The surface covered by this 76-residue minibinder on bacterial cyclic pyranopterin monophosphate synthase consisted mainly of an exposed β-strand edge and the helix beside it. The strand offered backbone hydrogen bonds, while the helix presented nonpolar side chains flanked by positive charges.

Target sequence: MELTHLDGEGQAFMVDVGGKEMTERVAVAAALVKMKPETLELILAGNIKKGDVFASARIAGIMAAKRTPDLIPLCHPIPLTSAAVEVKPQKPDAVEIIVTVKCRYTTGVEMEALTAASVAALTIYDMCKAVDRGMEITCLRLLSKSGGRSGEYHRTETE

Starting binder sequence: MARRLTDEELEEAEEAAAELLEELTGATVRVEVVPDDSDDGSGFTVSYEYDPETDEDTYTITLSELNAARRLRARR

Structure prediction before any mutation:
Amino acid sequence: MELTHLDGEGQAFMVDVGGKEMTERVAVAAALVKMKPETLELILAGNIKKGDVFASARIAGIMAAKRTPDLIPLCHPIPLTSAAVEVKPQKPDAVEIIVTVKCRYTTGVEMEALTAASVAALTIYDMCKAVDRGMEITCLRLLSKSGGRSGEYHRTETE
Amino acid sequence: MARRLTDEELEEAEEAAAELLEELTGATVRVEVVPDDSDDGSGFTVSYEYDPETDEDTYTITLSELNAARRLRARR
Repeated sequence: MELTHLDGEGQAFMVDVGGKEMTERVAVAAALVKMKPETLELILAGNIKKGDVFASARIAGIMAAKRTPDLIPLCHPIPLTSAAVEVKPQKPDAVEIIVTVKCRYTTGVEMEALTAASVAALTIYDMCKAVDRGMEITCLRLLSKSGGRSGEYHRTETE
Repeated sequence: MARRLTDEELEEAEEAAAELLEELTGATVRVEVVPDDSDDGSGFTVSYEYDPETDEDTYTITLSELNAARRLRARR
């Protein structure tokens, strides 16, 4: 490795840019499903024929995180250590999905979190499309990532 | 079920869920079913964790998620 950095006393040291360590890596992604207020009311009242919309979206998101390398061609299999999917109403007219994925590996899990959020959102759309064809899946984005040598990312513009 | 499950019924439900999730994922699976009793009923988090010492995925889910997963199996 080449010398690329000096410490606070002016001494050079090697920056290890060629090694990839097995570290804990965390990614958080989110998506939003916009809908008519009446559609959200039907979901919350349990009046969607196909079943419990939020429960179905939660489990679909978990399964999608595990299957990301089957869906995203340039993603290699990553041994996930955990995934969590939260689905919550954003009254009056939206549902927010938040996905947290973790691994201990040499690459991050951003795509796993994003894919899970996407598939959870698609599950909401599929279950509710008979009553609201105009739903919009939007704001699919990475909220944060951490654990790699390439630095942390935290989204700061969503308030 | 609207009623509270006995400990034995809960264990049977957890074992059946584990078998289902093992079929769907190809992994060794353990399931903990938790109540559907969040304050607003809408913010519950479904999760799993992999334990490298046992080589098992442990899912923490509600009965609603179990029923949703059963529907996935029935459509196969």

In the starting design, binder Val46, Tyr48 and Tyr50 paired through their backbones with target Val85, Ala83 and Thr81, respectively. Binder Asp57 and Glu65 formed salt bridges with target Lys66 and Arg58. All structures and effects on binding were computed from predictions of the interface, and none was measured. Each candidate was made by mutating the incumbent, the best binder up to that point, and was compared with it.

## Candidate 1: L24F/S42Q/D57F/E65Q

The binder bearing L24F/S42Q/D57F/E65Q was predicted to underperform the starting design, which was kept. Originally, binder Leu24 made a backbone hydrogen bond to target Arg67, and binder Ser42 rested on target Pro89. The mutant could not be placed reliably, so its contacts were unknown. Removing the acidic partners of target Lys66 and Arg58 was a plausible cause, although no mutation was isolated.

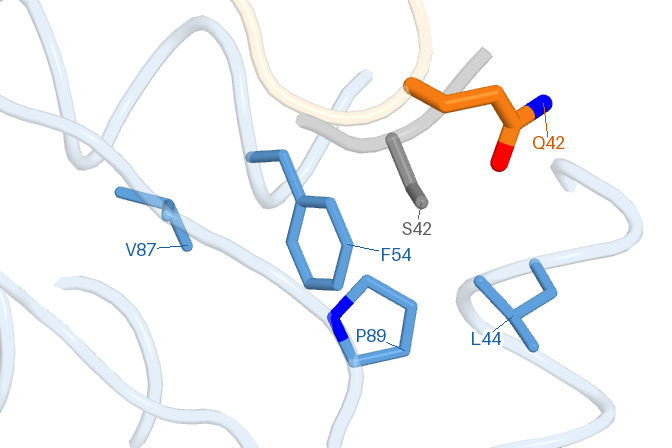
S42Q, with the old side chain in gray, the new one in orange and target Leu44, Phe54, Val87 and Pro89 in blue. Throughout, dashed lines are the polar contacts of just the one model drawn; the text goes by what most predictions agree on, which may be fewer bonds.

## Candidate 2: E65D

With E65D introduced in the second helix, predicted affinity rose, and this candidate became the incumbent. Aspartate kept the salt bridge to target Arg58 but gave up glutamate's packing against target Ala55. Binder Phe44 and Tyr48 gained backbone hydrogen bonds to target Arg58 and Ser82, while binder Glu49 lost contact with that serine. The shorter acid may have held the arginine where the binder's backbone could also reach it.

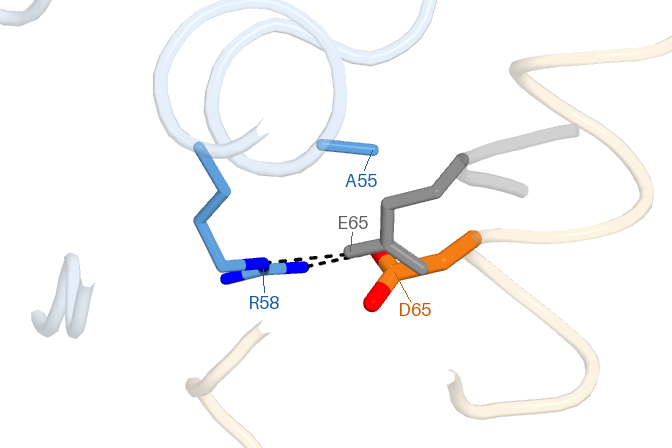
E65D beside target Ala55 and Arg58.

## Candidate 3: S47I

Variant S47I showed a large loss in computed affinity and was discarded. Binder Ser47, in the second strand, had lain against target Ala84, whereas the mutant yielded no dependable bound arrangement. The larger side chain may have hindered strand pairing, but there were no contacts to confirm this.

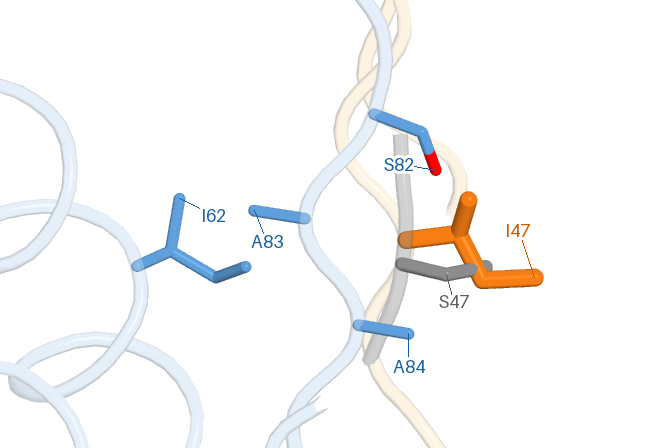
S47I with target Ile62, Ser82, Ala83 and Ala84.

## Candidate 4: V46A/Y48M/L72I

Relative to the incumbent, V46A/Y48M/L72I was predicted to favor complex formation, and all three mutations were carried forward. Binder Ala46 and Met48 preserved the backbone pairing with target Val85 and Ala83. The alanine still touched target Arg58 but not Ile62, and the methionine lacked the tyrosine's contacts with target Ile62, Lys66 and Ser82. Binder Phe44 also lost its hydrogen bond to target Arg58.

In the binder's second helix, Leu72 had only grazed target Ser56 and Ile59, whereas Ile72 packed against target Ile59 and Met63. This nonpolar contact may have outweighed the losses, though its contribution could not be separated.

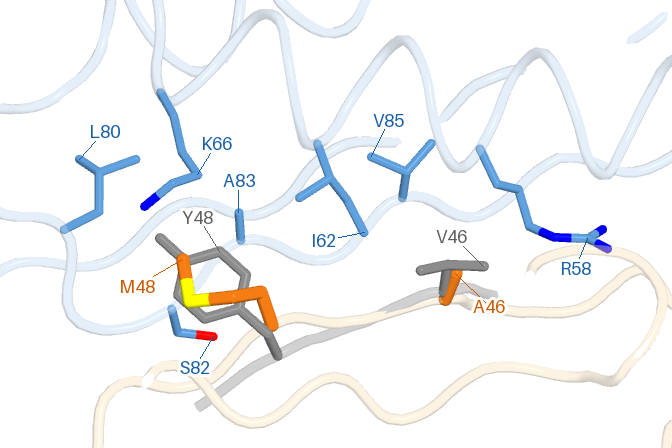
Y48M and V46A among target Arg58, Ile62, Lys66, Ala83 and Val85.

## Candidate 5: Y50R

The binder bearing Y50R performed like the incumbent in the prediction and was not adopted. Like tyrosine, arginine at this strand position paired with the backbone of target Thr81 and lay against that residue. It also brought a positive charge near target Lys66, apparently at little net cost.

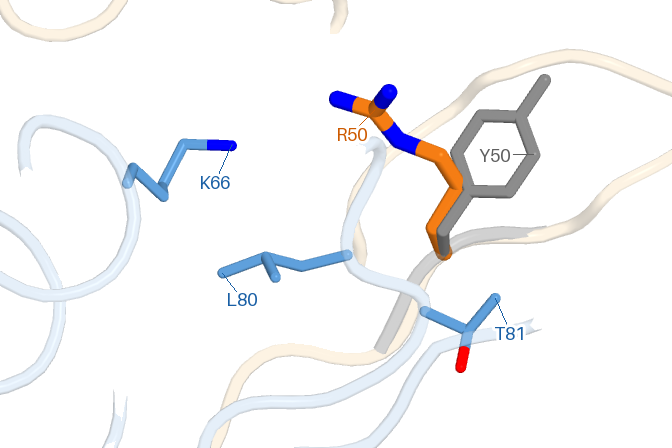
Y50R near target Lys66, Leu80 and Thr81.

## Candidate 6: A46R/D65E/R76Q

With A46R/D65E/R76Q introduced, modelled affinity fell sharply, and the incumbent stood. Binder Arg46 lost the backbone pairing with target Val85 and merely brushed Ala84, while binder Phe44 and Thr45 lost contacts with target Arg58, Val87 and Glu86. Binder Glu65 retained the salt bridge, and Gln76 removed a like charge from near target Arg67. A long cation at a site facing target Arg58 probably disrupted the pairing, although reversing E65D may also have contributed.

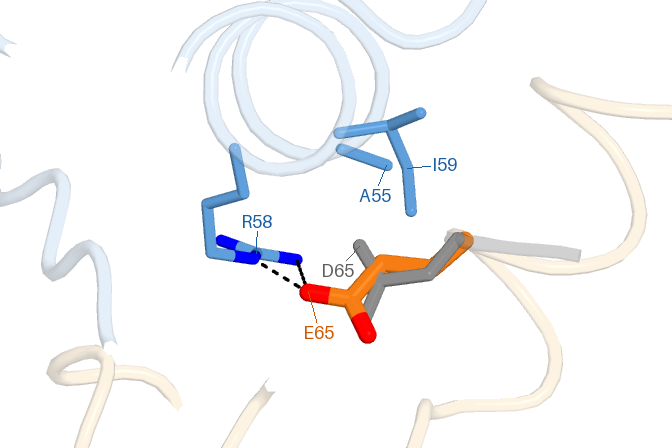
D65E with target Ala55, Arg58 and Ile59.

## Candidate 7: S47V/R73L

Variant S47V/R73L gave a gain in predicted affinity and became the incumbent. Binder Val47 lay against target Ala84 as serine had, and binder Met48 gained a backbone hydrogen bond to target Ser82. Position 73, in the binder's second helix, had no persistent contact before or after. Valine favors β-structure and may have steadied the strand with less bulk than isoleucine, but the background had changed since S47I, and R73L could have acted indirectly.

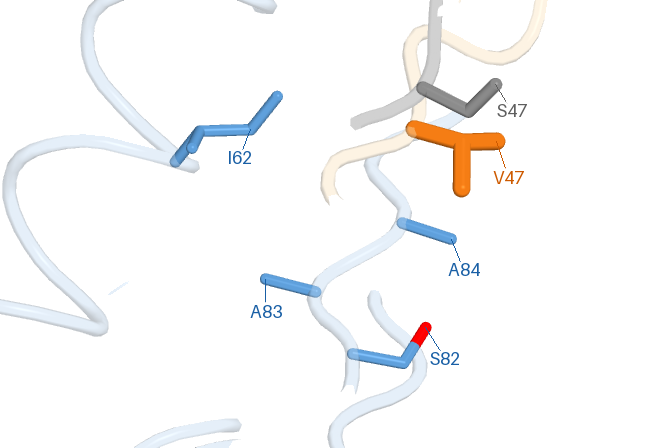
S47V with target Ile62, Ser82, Ala83 and Ala84.

## Candidate 8: D40Y/S64A

Relative to the incumbent, D40Y/S64A appeared to disfavor the modelled complex and was set aside. Binder loop residue Asp40 had no stable partner, whereas Tyr40 packed against target Ile43, Leu44 and Phe54 and hydrogen-bonded to target Asp52. Binder Ala64 lost serine's hydrogen bond to that same aspartate. The added contacts thus brought no net benefit, and either mutation could have been responsible.

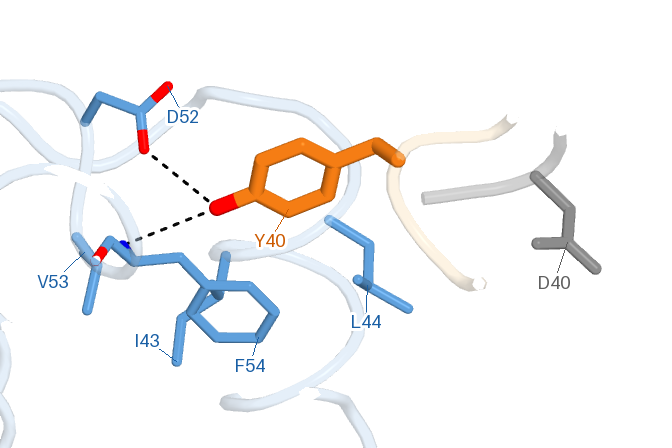
D40Y near target Ile43, Leu44, Asp52 and Phe54, with the old binder superimposed on the new pose.

## Candidate 9: D40Y/T45P/Y50R

The binder bearing D40Y/T45P/Y50R was predicted to underperform the incumbent and was dropped. Binder Tyr40 reached target Leu44, Asp52 and Phe54. Just before the binder's second strand, Thr45 had touched target Ala84, Val85 and Glu86, but proline touched only the last. Binder Arg50 kept only its backbone pairing with target Thr81. Binder Phe44 also parted from target Arg58 and Val87, and binder Met48 lost its bond to target Ser82, suggesting a looser fit along the strand.

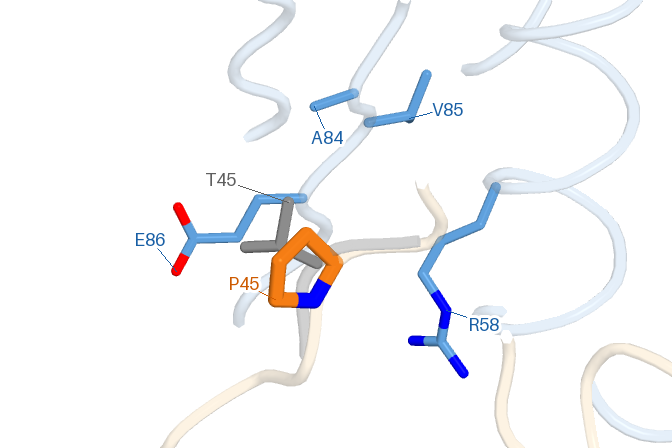
T45P with target Arg58, Ala84, Val85 and Glu86.

## Candidate 10: L20A/T45P/Y50R/D57E

With L20A/T45P/Y50R/D57E introduced, computed affinity rose, and all four mutations were retained. Binder Pro45 again touched only target Glu86, binder Phe44 lost the same contacts, and binder Met48 stopped packing against target Ser82. This time, binder Arg50 supplemented its strand pairing by lying against target Pro79 and hydrogen-bonding to the backbone of that residue and Leu80.

Binder Glu57, in the third strand, kept the salt bridge to target Lys66, and position 20 in the first helix stayed out of contact. Because T45P/Y50R was shared with the preceding candidate, the difference lay in adding L20A/D57E, omitting D40Y, or both, perhaps by letting the arginine reach the target loop.

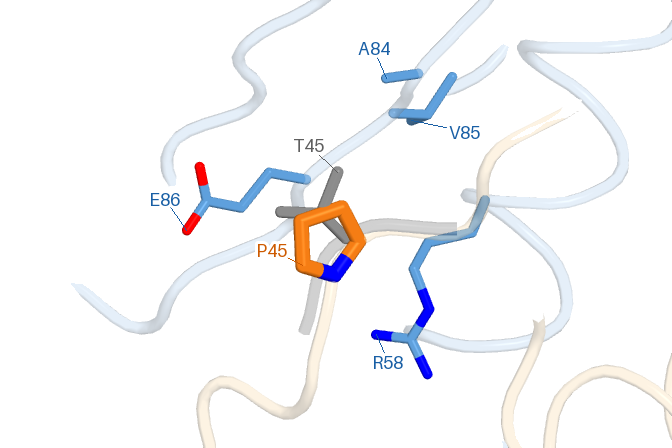
T45P beside target Arg58, Ala84, Val85 and Glu86.

## Candidate 11: D37E

Variant D37E showed essentially no change in predicted affinity and was not kept. Neither acid at this binder loop position engaged the target persistently. Binder Asp40 gained a contact with target Pro89, with no evident benefit.

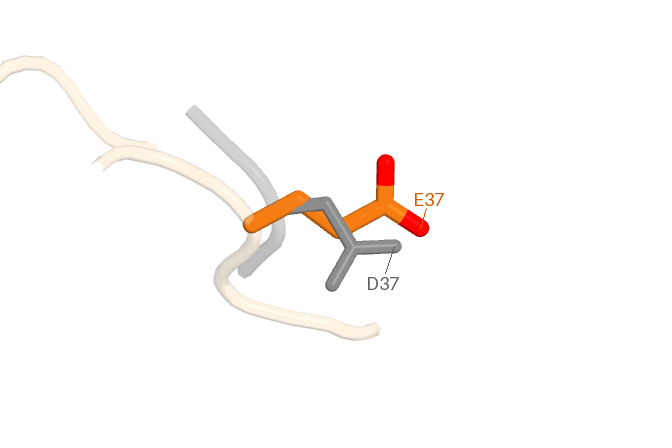
D37E, with no target residue close enough to be drawn.

## Candidate 12: S64A

Relative to the incumbent, S64A seemed to leave modelled complex formation unaffected, and serine was retained. Alanine in the second helix gave up the hydrogen bond to target Asp52 and only skimmed that residue and Ala55, while binder Asp40 met target Pro89. The bond therefore looked dispensable, which pointed to D40Y as the likelier liability in candidate 8.

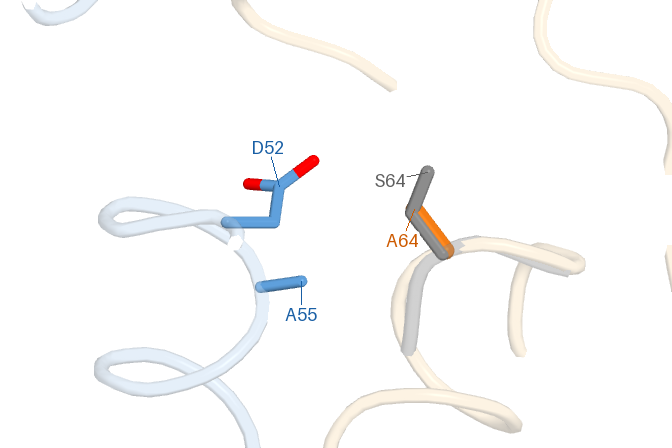
S64A beside target Asp52 and Ala55.

## Candidate 13: V47M/Y59L/R71E/R76F

The binder bearing V47M/Y59L/R71E/R76F fell far short of the incumbent in the prediction and was rejected. Binder strand residues Met47 and Leu59 still met target Ala84 and Ile62. Binder Glu71 remained marginal near target Lys50, and Phe76 removed the like charge near target Arg67. Binder Ala69 gained contact with target Ile59, but binder Leu24 left target Met63 and binder Met48 lost its bond to target Ser82. These modest shifts did not readily explain so large a decline.

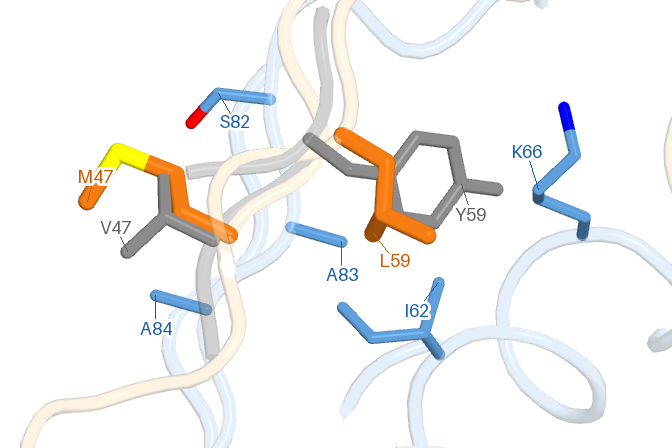
V47M and Y59L with target Ile62, Lys66, Ser82, Ala83 and Ala84.

## Candidate 14: R75K

With R75K introduced, predicted affinity held steady, and the incumbent remained. The exchange preserved the charge at the end of the binder's second helix, where neither residue made lasting contact with the target.

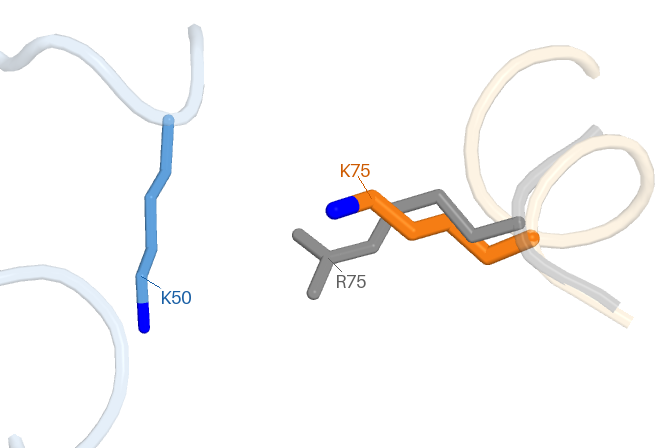
R75K with target Lys50.

## Candidate 15: A2R/P35E/S64A

Variant A2R/P35E/S64A gave no appreciable change in computed affinity and was not adopted. Binder loop positions 2 and 35 lacked stable contacts before and after. As with S64A alone, the hydrogen bond to target Asp52 disappeared and binder Asp40 reached target Pro89.

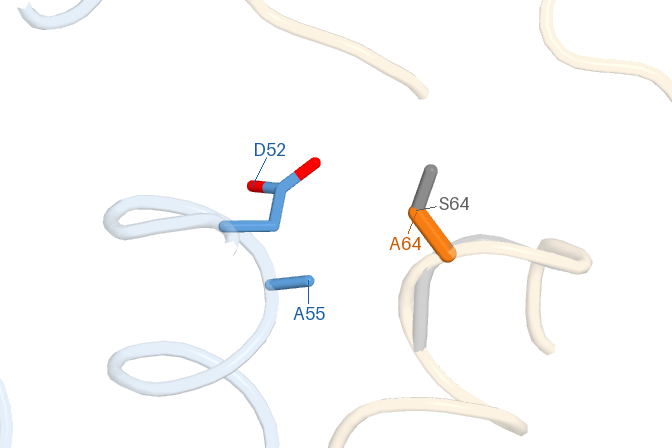
S64A with target Asp52 and Ala55.

## Candidate 16: E22S/D37E/S64A

Relative to the incumbent, E22S/D37E/S64A was predicted to leave complex formation unchanged and was not carried forward. Binder positions 22, in the first helix, and 37 stayed clear of the interface. The bond to target Asp52 was again lost, now without a new contact elsewhere, further suggesting that it contributed little.

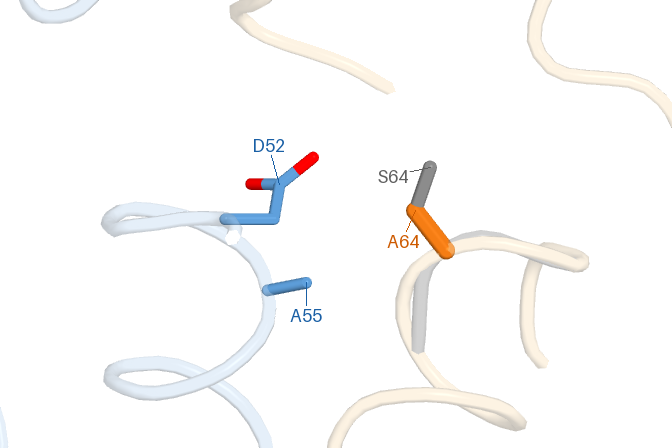
S64A near target Asp52 and Ala55.

## Candidate 17: L21S/A68Y

The binder bearing L21S/A68Y was predicted to underperform the incumbent by a wide margin and was discarded. Binder Ala68 had sat against target Ala55 and Ser56, whereas tyrosine met Ser56 and Ile59. In the binder's first helix, Ser21 lost leucine's faint contact with target Ile59, and Leu24 and Thr25 separated from target Met63 and Lys66, although binder Tyr59 gained a hydrogen bond to that lysine. The bulky ring, the loss of a leucine that perhaps supported the fold, or both may have displaced the helices.

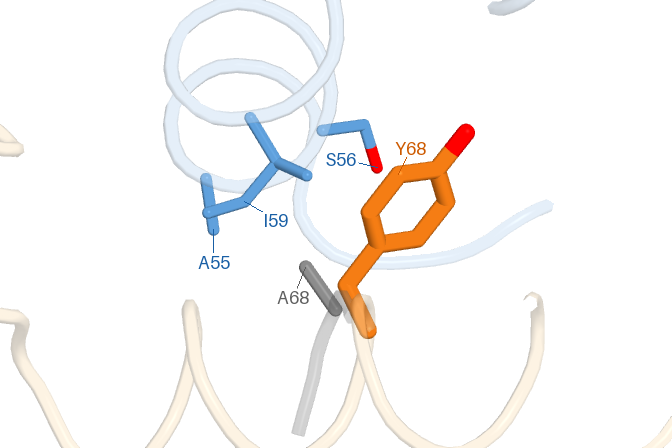
A68Y with target Ala55, Ser56 and Ile59.

## The final design and the target's preferences

Candidate 10 was the best design overall, with a confidently modelled interface and far better predicted binding than the start. It carried L20A/T45P/V46A/S47V/Y48M/Y50R/D57E/E65D/L72I/R73L.

Final binder sequence: MARRLTDEELEEAEEAAAEALEELTGATVRVEVVPDDSDDGSGFPAVMERDPETDEETYTITLSDLNAARRILARR

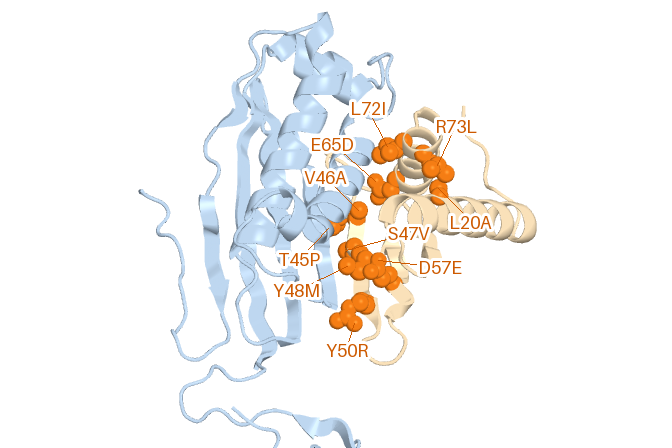
The whole final complex, with the target in pale blue, the binder in pale orange and side chains that differ from the start as orange spheres.

The predictions favored a binder strand paired through positions 46, 48 and 50 with target Val85, Ala83 and Thr81. Its preferred form had a small Ala46, a compact Val47, Met48 lying against target Ile62 and Lys66, and Arg50 reaching the target's loop backbone, although that arginine was neutral when introduced alone. Against the target helix, they favored acids at binder positions 57 and 65, opposite target Lys66 and Arg58. E65D was the only gain traced to a single mutation. Binder Leu24, Tyr59, Ala68 and Ile72 supplied largely nonpolar packing on target Met63, Ile62, Ala55 and Ile59, respectively, while binder position 64 accepted serine or alanine.

The predictions disfavored isoleucine at binder position 47 in the background tested. With less certain attribution, they also disfavored combinations that removed both salt-bridging acids, placed arginine at 46, methionine at 47 or serine at 21, or put tyrosine at 40 or 68.